Nanobody interface design against an octopus leucine-rich repeat protein

This site asks a binder to cover leucine, isoleucine and phenylalanine side chains while accommodating the charged groups and exposed backbone among them. It lies mostly on loops of the Octopus vulgaris leucine-rich repeat and transmembrane domain-containing protein 2-like.

Target sequence, possibly a single domain: MFRRTMKLMLAFMLTLYLRLFSEGHAVPDFCTKCRCNEFQTQISCASLRLITVPPAIPVNVEYLNLKNNKITNIGEQVFQNLTNLKKLELRNNEIQEIDEQAFHDLTNLKEL

Starting nanobody (VHH): EVQLVESGGGLVQAGGSLRLSCVASGITLEDHIMAWYRQPPGNERDWVATIVLDVGVYADSVKGRFTVSRDNAKNTLYLQMNSLEPEDTATYYCWDRQESIWGQGTLVTVSS

In silico complex, binder last:
Amino acid sequence: MFRRTMKLMLAFMLTLYLRLFSEGHAVPDFCTKCRCNEFQTQISCASLRLITVPPAIPVNVEYLNLKNNKITNIGEQVFQNLTNLKKLELRNNEIQEIDEQAFHDLTNLKEL
Amino acid sequence: EVQLVESGGGLVQAGGSLRLSCVASGITLEDHIMAWYRQPPGNERDWVATIVLDVGVYADSVKGRFTVSRDNAKNTLYLQMNSLEPEDTATYYCWDRQESIWGQGTLVTVSS
Repeated sequence: MFRRTMKLMLAFMLTLYLRLFSEGHAVPDFCTKCRCNEFQTQISCASLRLITVPPAIPVNVEYLNLKNNKITNIGEQVFQNLTNLKKLELRNNEIQEIDEQAFHDLTNLKEL
Repeated sequence: EVQLVESGGGLVQAGGSLRLSCVASGITLEDHIMAWYRQPPGNERDWVATIVLDVGVYADSVKGRFTVSRDNAKNTLYLQMNSLEPEDTATYYCWDRQESIWGQGTLVTVSS
């Protein structure tokens, strides 16, 4: 009796844990398109044939890799509020236009 | 220590052309967001052009007349100024966004 009760309790706790983990593990929409680390500070969108920068970049990003895509324009708000961004990779794209304010908020940017 | 040294300013007649240079030391210019600003006599410093990677971005007042470029082998930023007007008279400065440093400036005077 005691062993079976403990097994049922452990199974219930494990099932509840897995359900809560799955619900709490929902990634932001941006991280379903790009690969993000646990804290969303290192993000890779490389080689995804992107035509535009995906919206809603996680604001804590410190390293953002957008190289090897087909991005043509960098709009005013694509990098808005990314004040922690230190390294941005944009090489090997098809960029034709960049808004004059596109990099305004990137106050910690060291590498491009 | 990071330094930016502008040159190529001078006196030119309206309709003429001039090329400004900004030689960088202490940085690899290719990896930086670089800009040209100008300060007309008795006025505030105005943005002229920015270069990101190999893409130029221009103020409306100079679009189609000015071209920003760089020569990575010489670590030098350029501003080609064509169809110059008396209103282009100013001291021209190059600026490094990541280092937040300015050059000493080079004076351009456009006579009627």

All complexes here are computed models, and all outcomes are predictions rather than measurements. Numbering runs sequentially along each chain, without an antibody scheme.

Initially, the binder's CDR1 forms salt bridges with target Arg91, CDR2 lies across target Leu90, Ile95, Ile98 and Phe103, and CDR3 hydrogen-bonds to the backbone around Phe103. Each variant makes replacements in the current lead, the best binder so far, and is compared with it.

1. D31V+R97I ranks far worse than the starting design. Binder Asp31 had a salt bridge to target Arg91, and binder Arg97 hydrogen-bonded to the backbone of target Phe103, His104 and Leu106. Neither new side chain can make such bonds, a plausible cause, although the model yields no reliable pose to inspect.

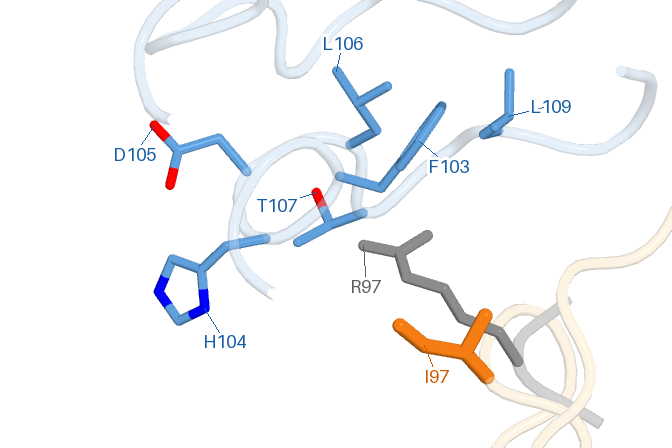
R97I beside target Phe103, His104 and Leu106, with the old side chain gray, the new one orange and target residues blue. In every panel, a dashed line is a polar contact in that particular model; the text counts only contacts that most of the models share.

2. D31A+R97K is predicted to improve binding and becomes the current lead. Binder Ala31 gives up the salt bridge but gains a backbone-to-backbone hydrogen bond with target Leu112. Binder Lys97 still lies against target Phe103 and bonds to its backbone. The small alanine may let CDR1 settle closer while lysine preserves the essential chemistry of arginine.

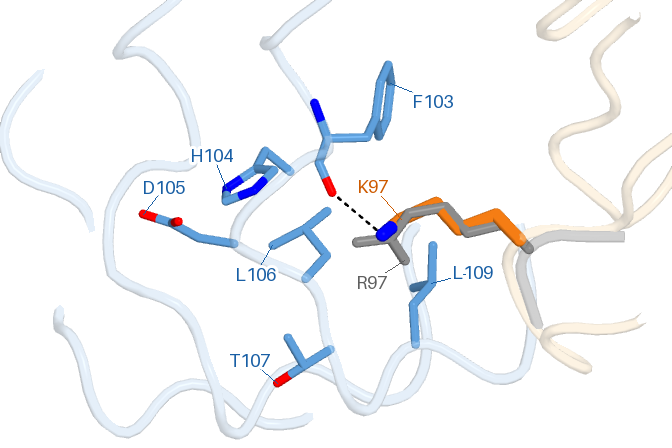
R97K with target Phe103, His104 and Leu106.

3. A31N+K97W is predicted to impair binding severely. Binder Asn31 trades the backbone bond to target Leu112 for a hydrogen bond to target Arg91. Binder Trp97 contacts target Phe103 and Leu106 without bonding to their backbone, suggesting that added nonpolar surface does not repay the lost bonds.

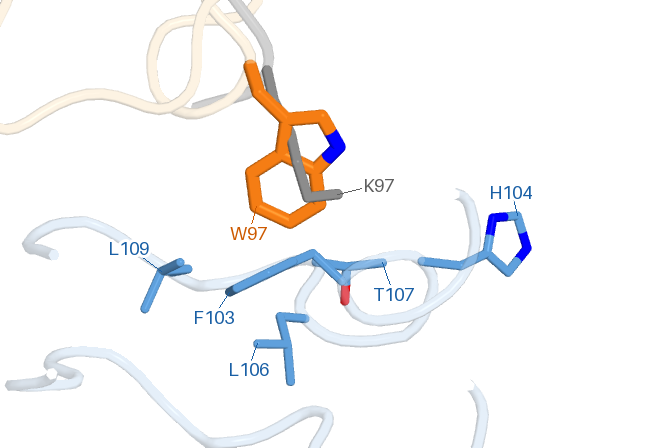
K97W near target Phe103, Leu106 and Leu109.

4. A31D+K97L ranks worse. Binder Asp31 recovers its salt bridge with target Arg91 in place of the Leu112 bond, while binder Leu97 leaves target Phe103 for Leu109. The restored charge pair apparently cannot offset these losses.

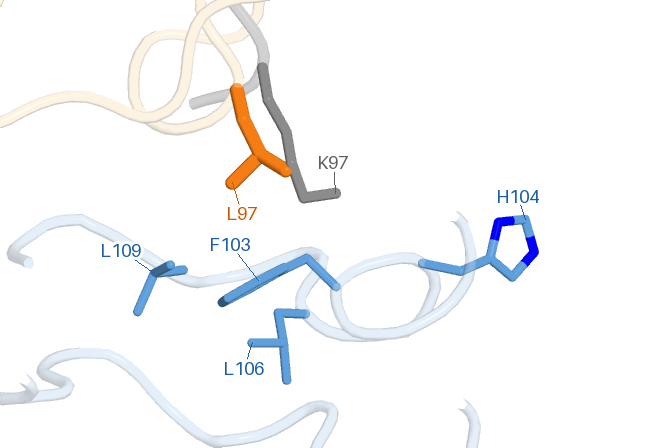
K97L alongside target Phe103 and Leu109.

5. With A31L+V52M, the design ranks far worse. In the current lead, Ala31 bonds to target Leu112 and Val52 rests on target Ile98 and Phe103. Both replacements add bulk, but the variant cannot be placed reliably, so neither can be singled out.

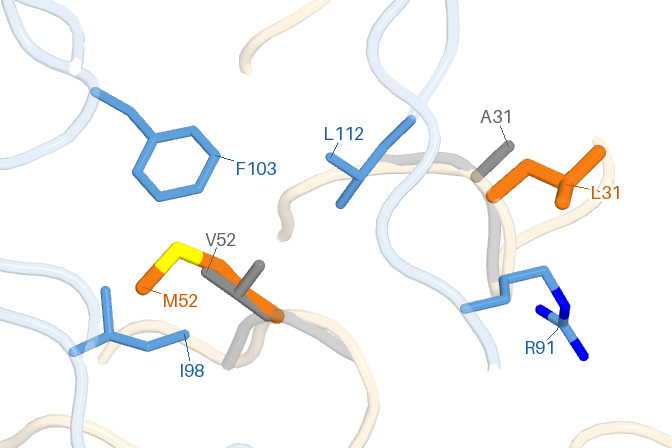
A31L+V52M among target Arg91, Ile98, Phe103 and Leu112.

6. V52N+V57T greatly impairs predicted binding. Both binder valines had contacted target Ile98, with Val52 also reaching target Phe103 and Val57 target Glu100. The new pose is uncertain, but polar groups may be costly to bury against this largely greasy patch.

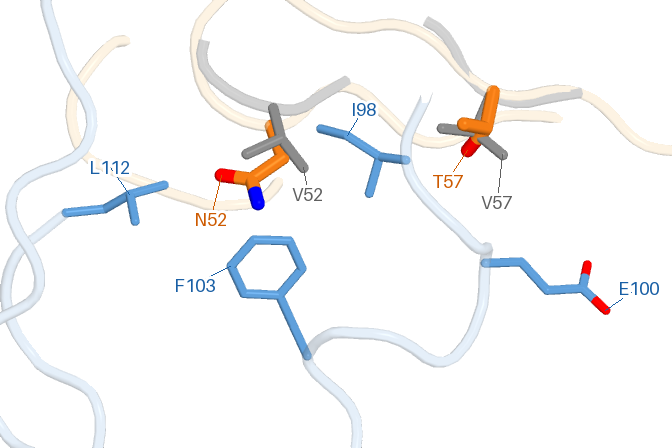
V52N+V57T laid onto the earlier design's pose, beside target Ile98, Glu100 and Phe103.

7. H32I+L53W+V57A ranks far worse. In the current lead, His32 grazes target Lys110, Leu53 sits against target Leu90, Arg91 and Leu112, and Val57 meets target Ile98 and Glu100. No dependable arrangement emerges, leaving the contacts unable to explain the drop.

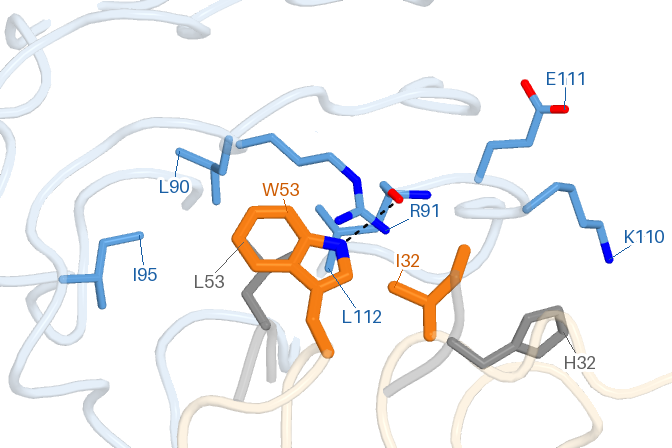
H32I+L53W with target Leu90, Arg91, Lys110 and Leu112.

8. H32E+V52N is predicted to impair binding sharply. A glutamate at binder position 32 could in principle pair with target Lys110, but there is no trustworthy pose to support that. Asparagine again replaces the binder's nonpolar contact with target Ile98 and Phe103, making it a reasonable suspect.

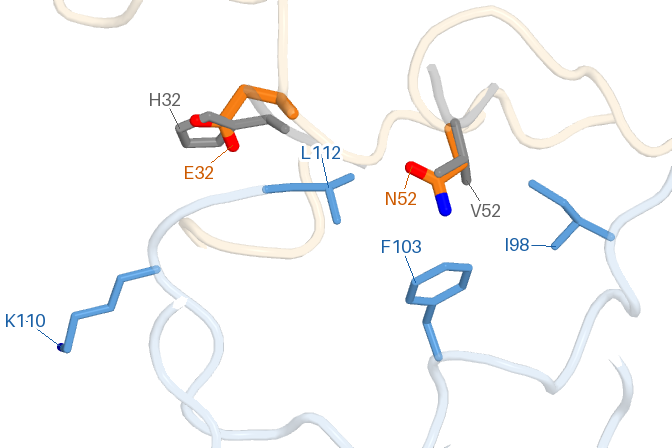
H32E+V52N superimposed on the earlier design's pose, near target Ile98, Phe103 and Lys110.

9. E30L+A31V ranks worse. Binder position 30 has no stable target contact before or after. Binder Val31 only brushes target Lys110, Glu111 and Leu112, and alanine's backbone bond is gone. The branched side chain may prevent the close approach that bond requires.

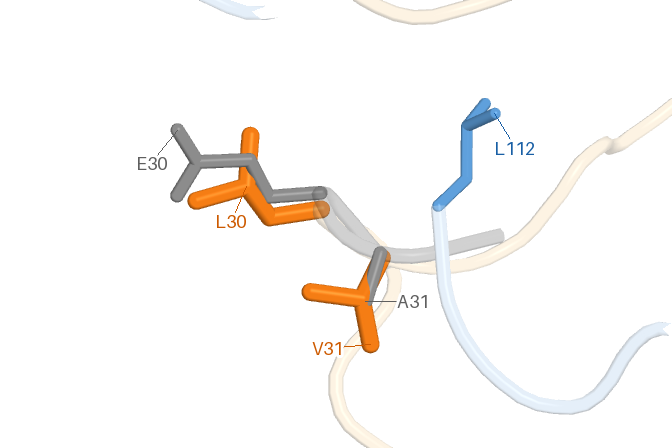
E30L+A31V next to target Leu112.

10. For V55I+K97Y, the prediction is much weaker binding. Binder Ile55 keeps valine's contacts with target Ile95 and Ile98. Binder Tyr97, however, rests on target His104, losing both the packing and the hydrogen bond at Phe103. That loss probably contributes to the decline.

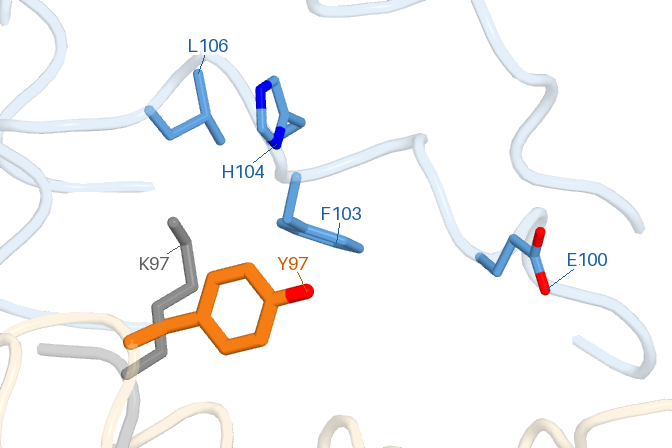
K97Y beside target Phe103 and His104.

11. E30F+V55I ranks worse. Binder Phe30 gains a contact with target Arg91, and binder Ile55 again retains target Ile95 and Ile98 as partners. With no evident loss, the contacts do not account for this result.

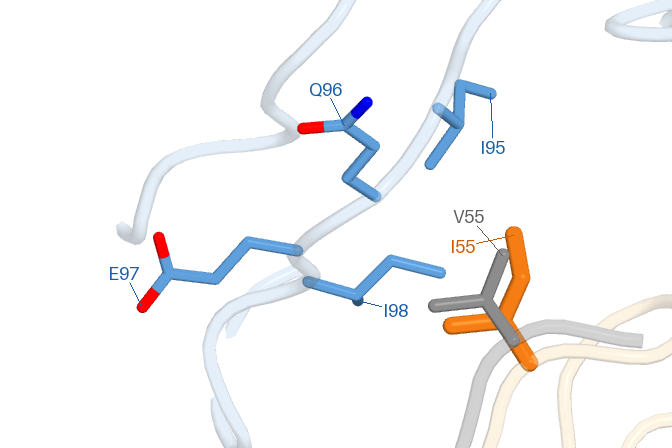
V55I along target Ile95, Gln96, Glu97 and Ile98.

12. E30D+V52M+V57A ranks better, and all three replacements carry forward. Binder Met52 keeps target Ile98 and Phe103 and extends to Leu90, Ile95 and Leu112. Binder Ala57 retains target Ile98 but releases Glu100, binder Asp30 skims target Arg91, and binder Val55 gains target Glu97. Flexible methionine plausibly fills the hydrophobic patch more fully than valine. It also appears in variant 5, so any benefit seems to depend on the accompanying residues.

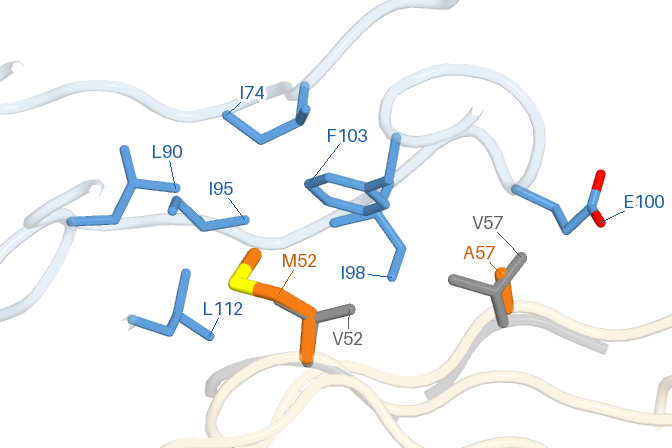
V52M+V57A among target Leu90, Ile95, Ile98, Phe103 and Leu112.

13. D30N+I33V+M52F is predicted to impair binding heavily. It shortens binder Ile33, which had touched target Phe103, removes a charge near target Arg91, and replaces the broadly contacting methionine with a rigid ring. Poor shape matching is possible, though the pose is too uncertain to confirm it.

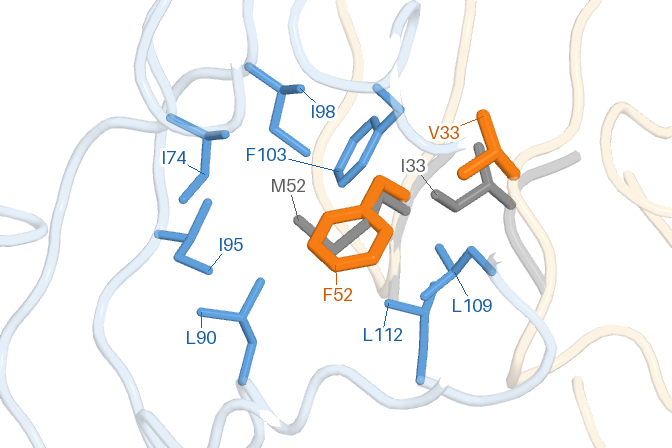
I33V+M52F near target Leu90, Ile98, Phe103 and Leu112.

14. L53W+K97L ranks worse. Binder Trp53 keeps leucine's target partners, Leu90, Arg91 and Leu112. Binder Leu97 touches target Phe103 and Leu109 but loses the backbone bond and the Leu106 contact. Elsewhere in the binder, Asp30 gains a salt bridge to target Arg91, Ile33 reaches target Leu112, and Val55 shifts from target Glu97 to Gln96. The lost hydrogen bond may outweigh these gains, although tryptophan could carry its own cost.

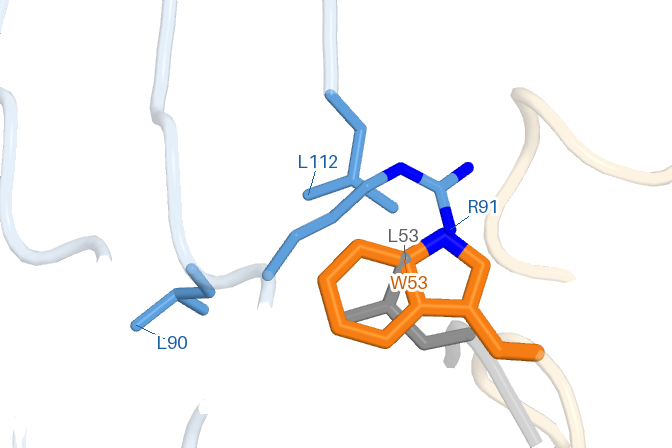
L53W against target Leu90, Arg91 and Leu112.

15. T50H+V55W ranks far worse. Binder Thr50 had only light contact with target Ile98 and Glu100, whereas binder Val55 nestled against target Ile95, Glu97 and Ile98. The variant has no convincing placement, perhaps because the aromatic rings crowd CDR2 away from the surface.

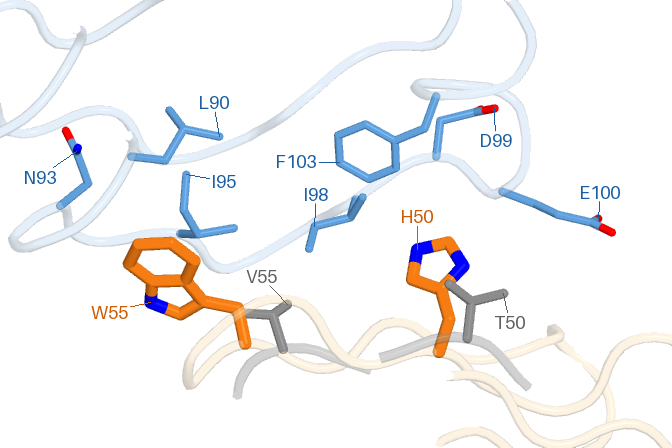
T50H+V55W with target Ile95, Ile98, Glu100 and Phe103.

16. T50I+G56P is predicted to improve binding, and both replacements join the current lead. Binder Ile50 turns a marginal contact into packing against target Glu100 and Phe103. Binder Pro56, like glycine before it, hardly meets target Ile98. Isoleucine may extend the nonpolar interface while proline stiffens the loop, but their effects are not separated.

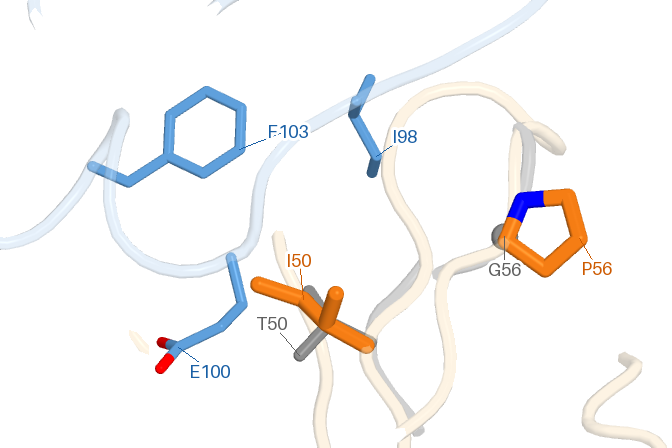
T50I+G56P beside target Ile98, Glu100 and Phe103.

17. V55L+Q98Y ranks far worse. In the current lead, Val55 lies along target residues Ile95 through Ile98, while binder Gln98 contacts target Leu109 and Lys110 and makes a backbone hydrogen bond to the latter. Either larger side chain could disturb that fit, and no reliable pose shows which does.

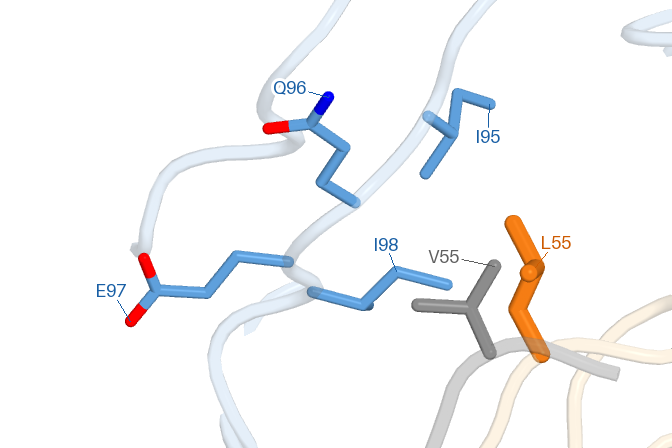
V55L alongside target Ile95, Gln96, Glu97 and Ile98.

The best design overall is variant 16, carrying E30D+D31A+T50I+V52M+G56P+V57A+R97K. It ranks far better than the start, and its interface is predicted with confidence.

Final sequence: EVQLVESGGGLVQAGGSLRLSCVASGITLDAHIMAWYRQPPGNERDWVAIIMLDVPAYADSVKGRFTVSRDNAKNTLYLQMNSLEPEDTATYYCWDKQESIWGQGTLVTVSS

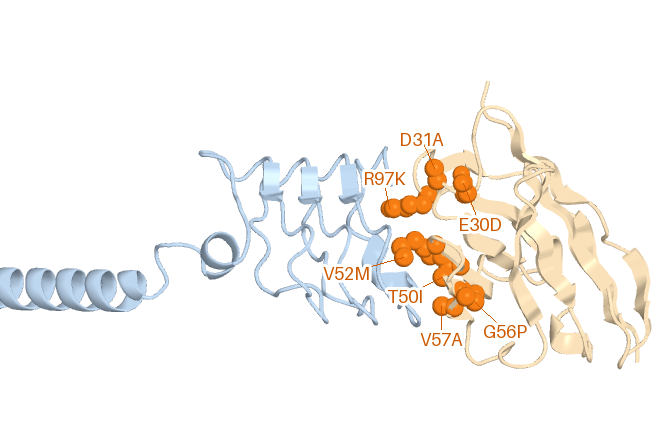
The whole final complex, with the target pale blue, the binder pale orange and side chains that differ from the start as orange spheres.

The predictions favor a binder that covers the target's hydrophobic patch with nonaromatic, nonpolar side chains. In CDR2, Met52 spans target Leu90, Ile98 and Phe103, Leu53 covers target Leu90, Arg91 and Leu112, and Val55 follows target Ile95 through Ile98. Binder Ile33 and Ile50 add cover on target Phe103, binder Ala57 meets target Ile98, and the binder's framework Trp47 rests on target Glu100.

Around this core, the models favor hydrogen bonds involving the backbone. Binder position 97 suits a long, flexible donor, with lysine bonding to target Phe103 and Leu106, while binder Gln98 holds target Lys110. Small alanine is preferred at binder position 31, and a salt bridge to target Arg91 appears dispensable.

The binder choices to avoid are hydrophobic or aromatic residues at 97, asparagine or phenylalanine at 52, tryptophan at 53, and side chains larger than valine at 55. Because every variant combines replacements, these preferences are inferences from recurring patterns and modeled contacts.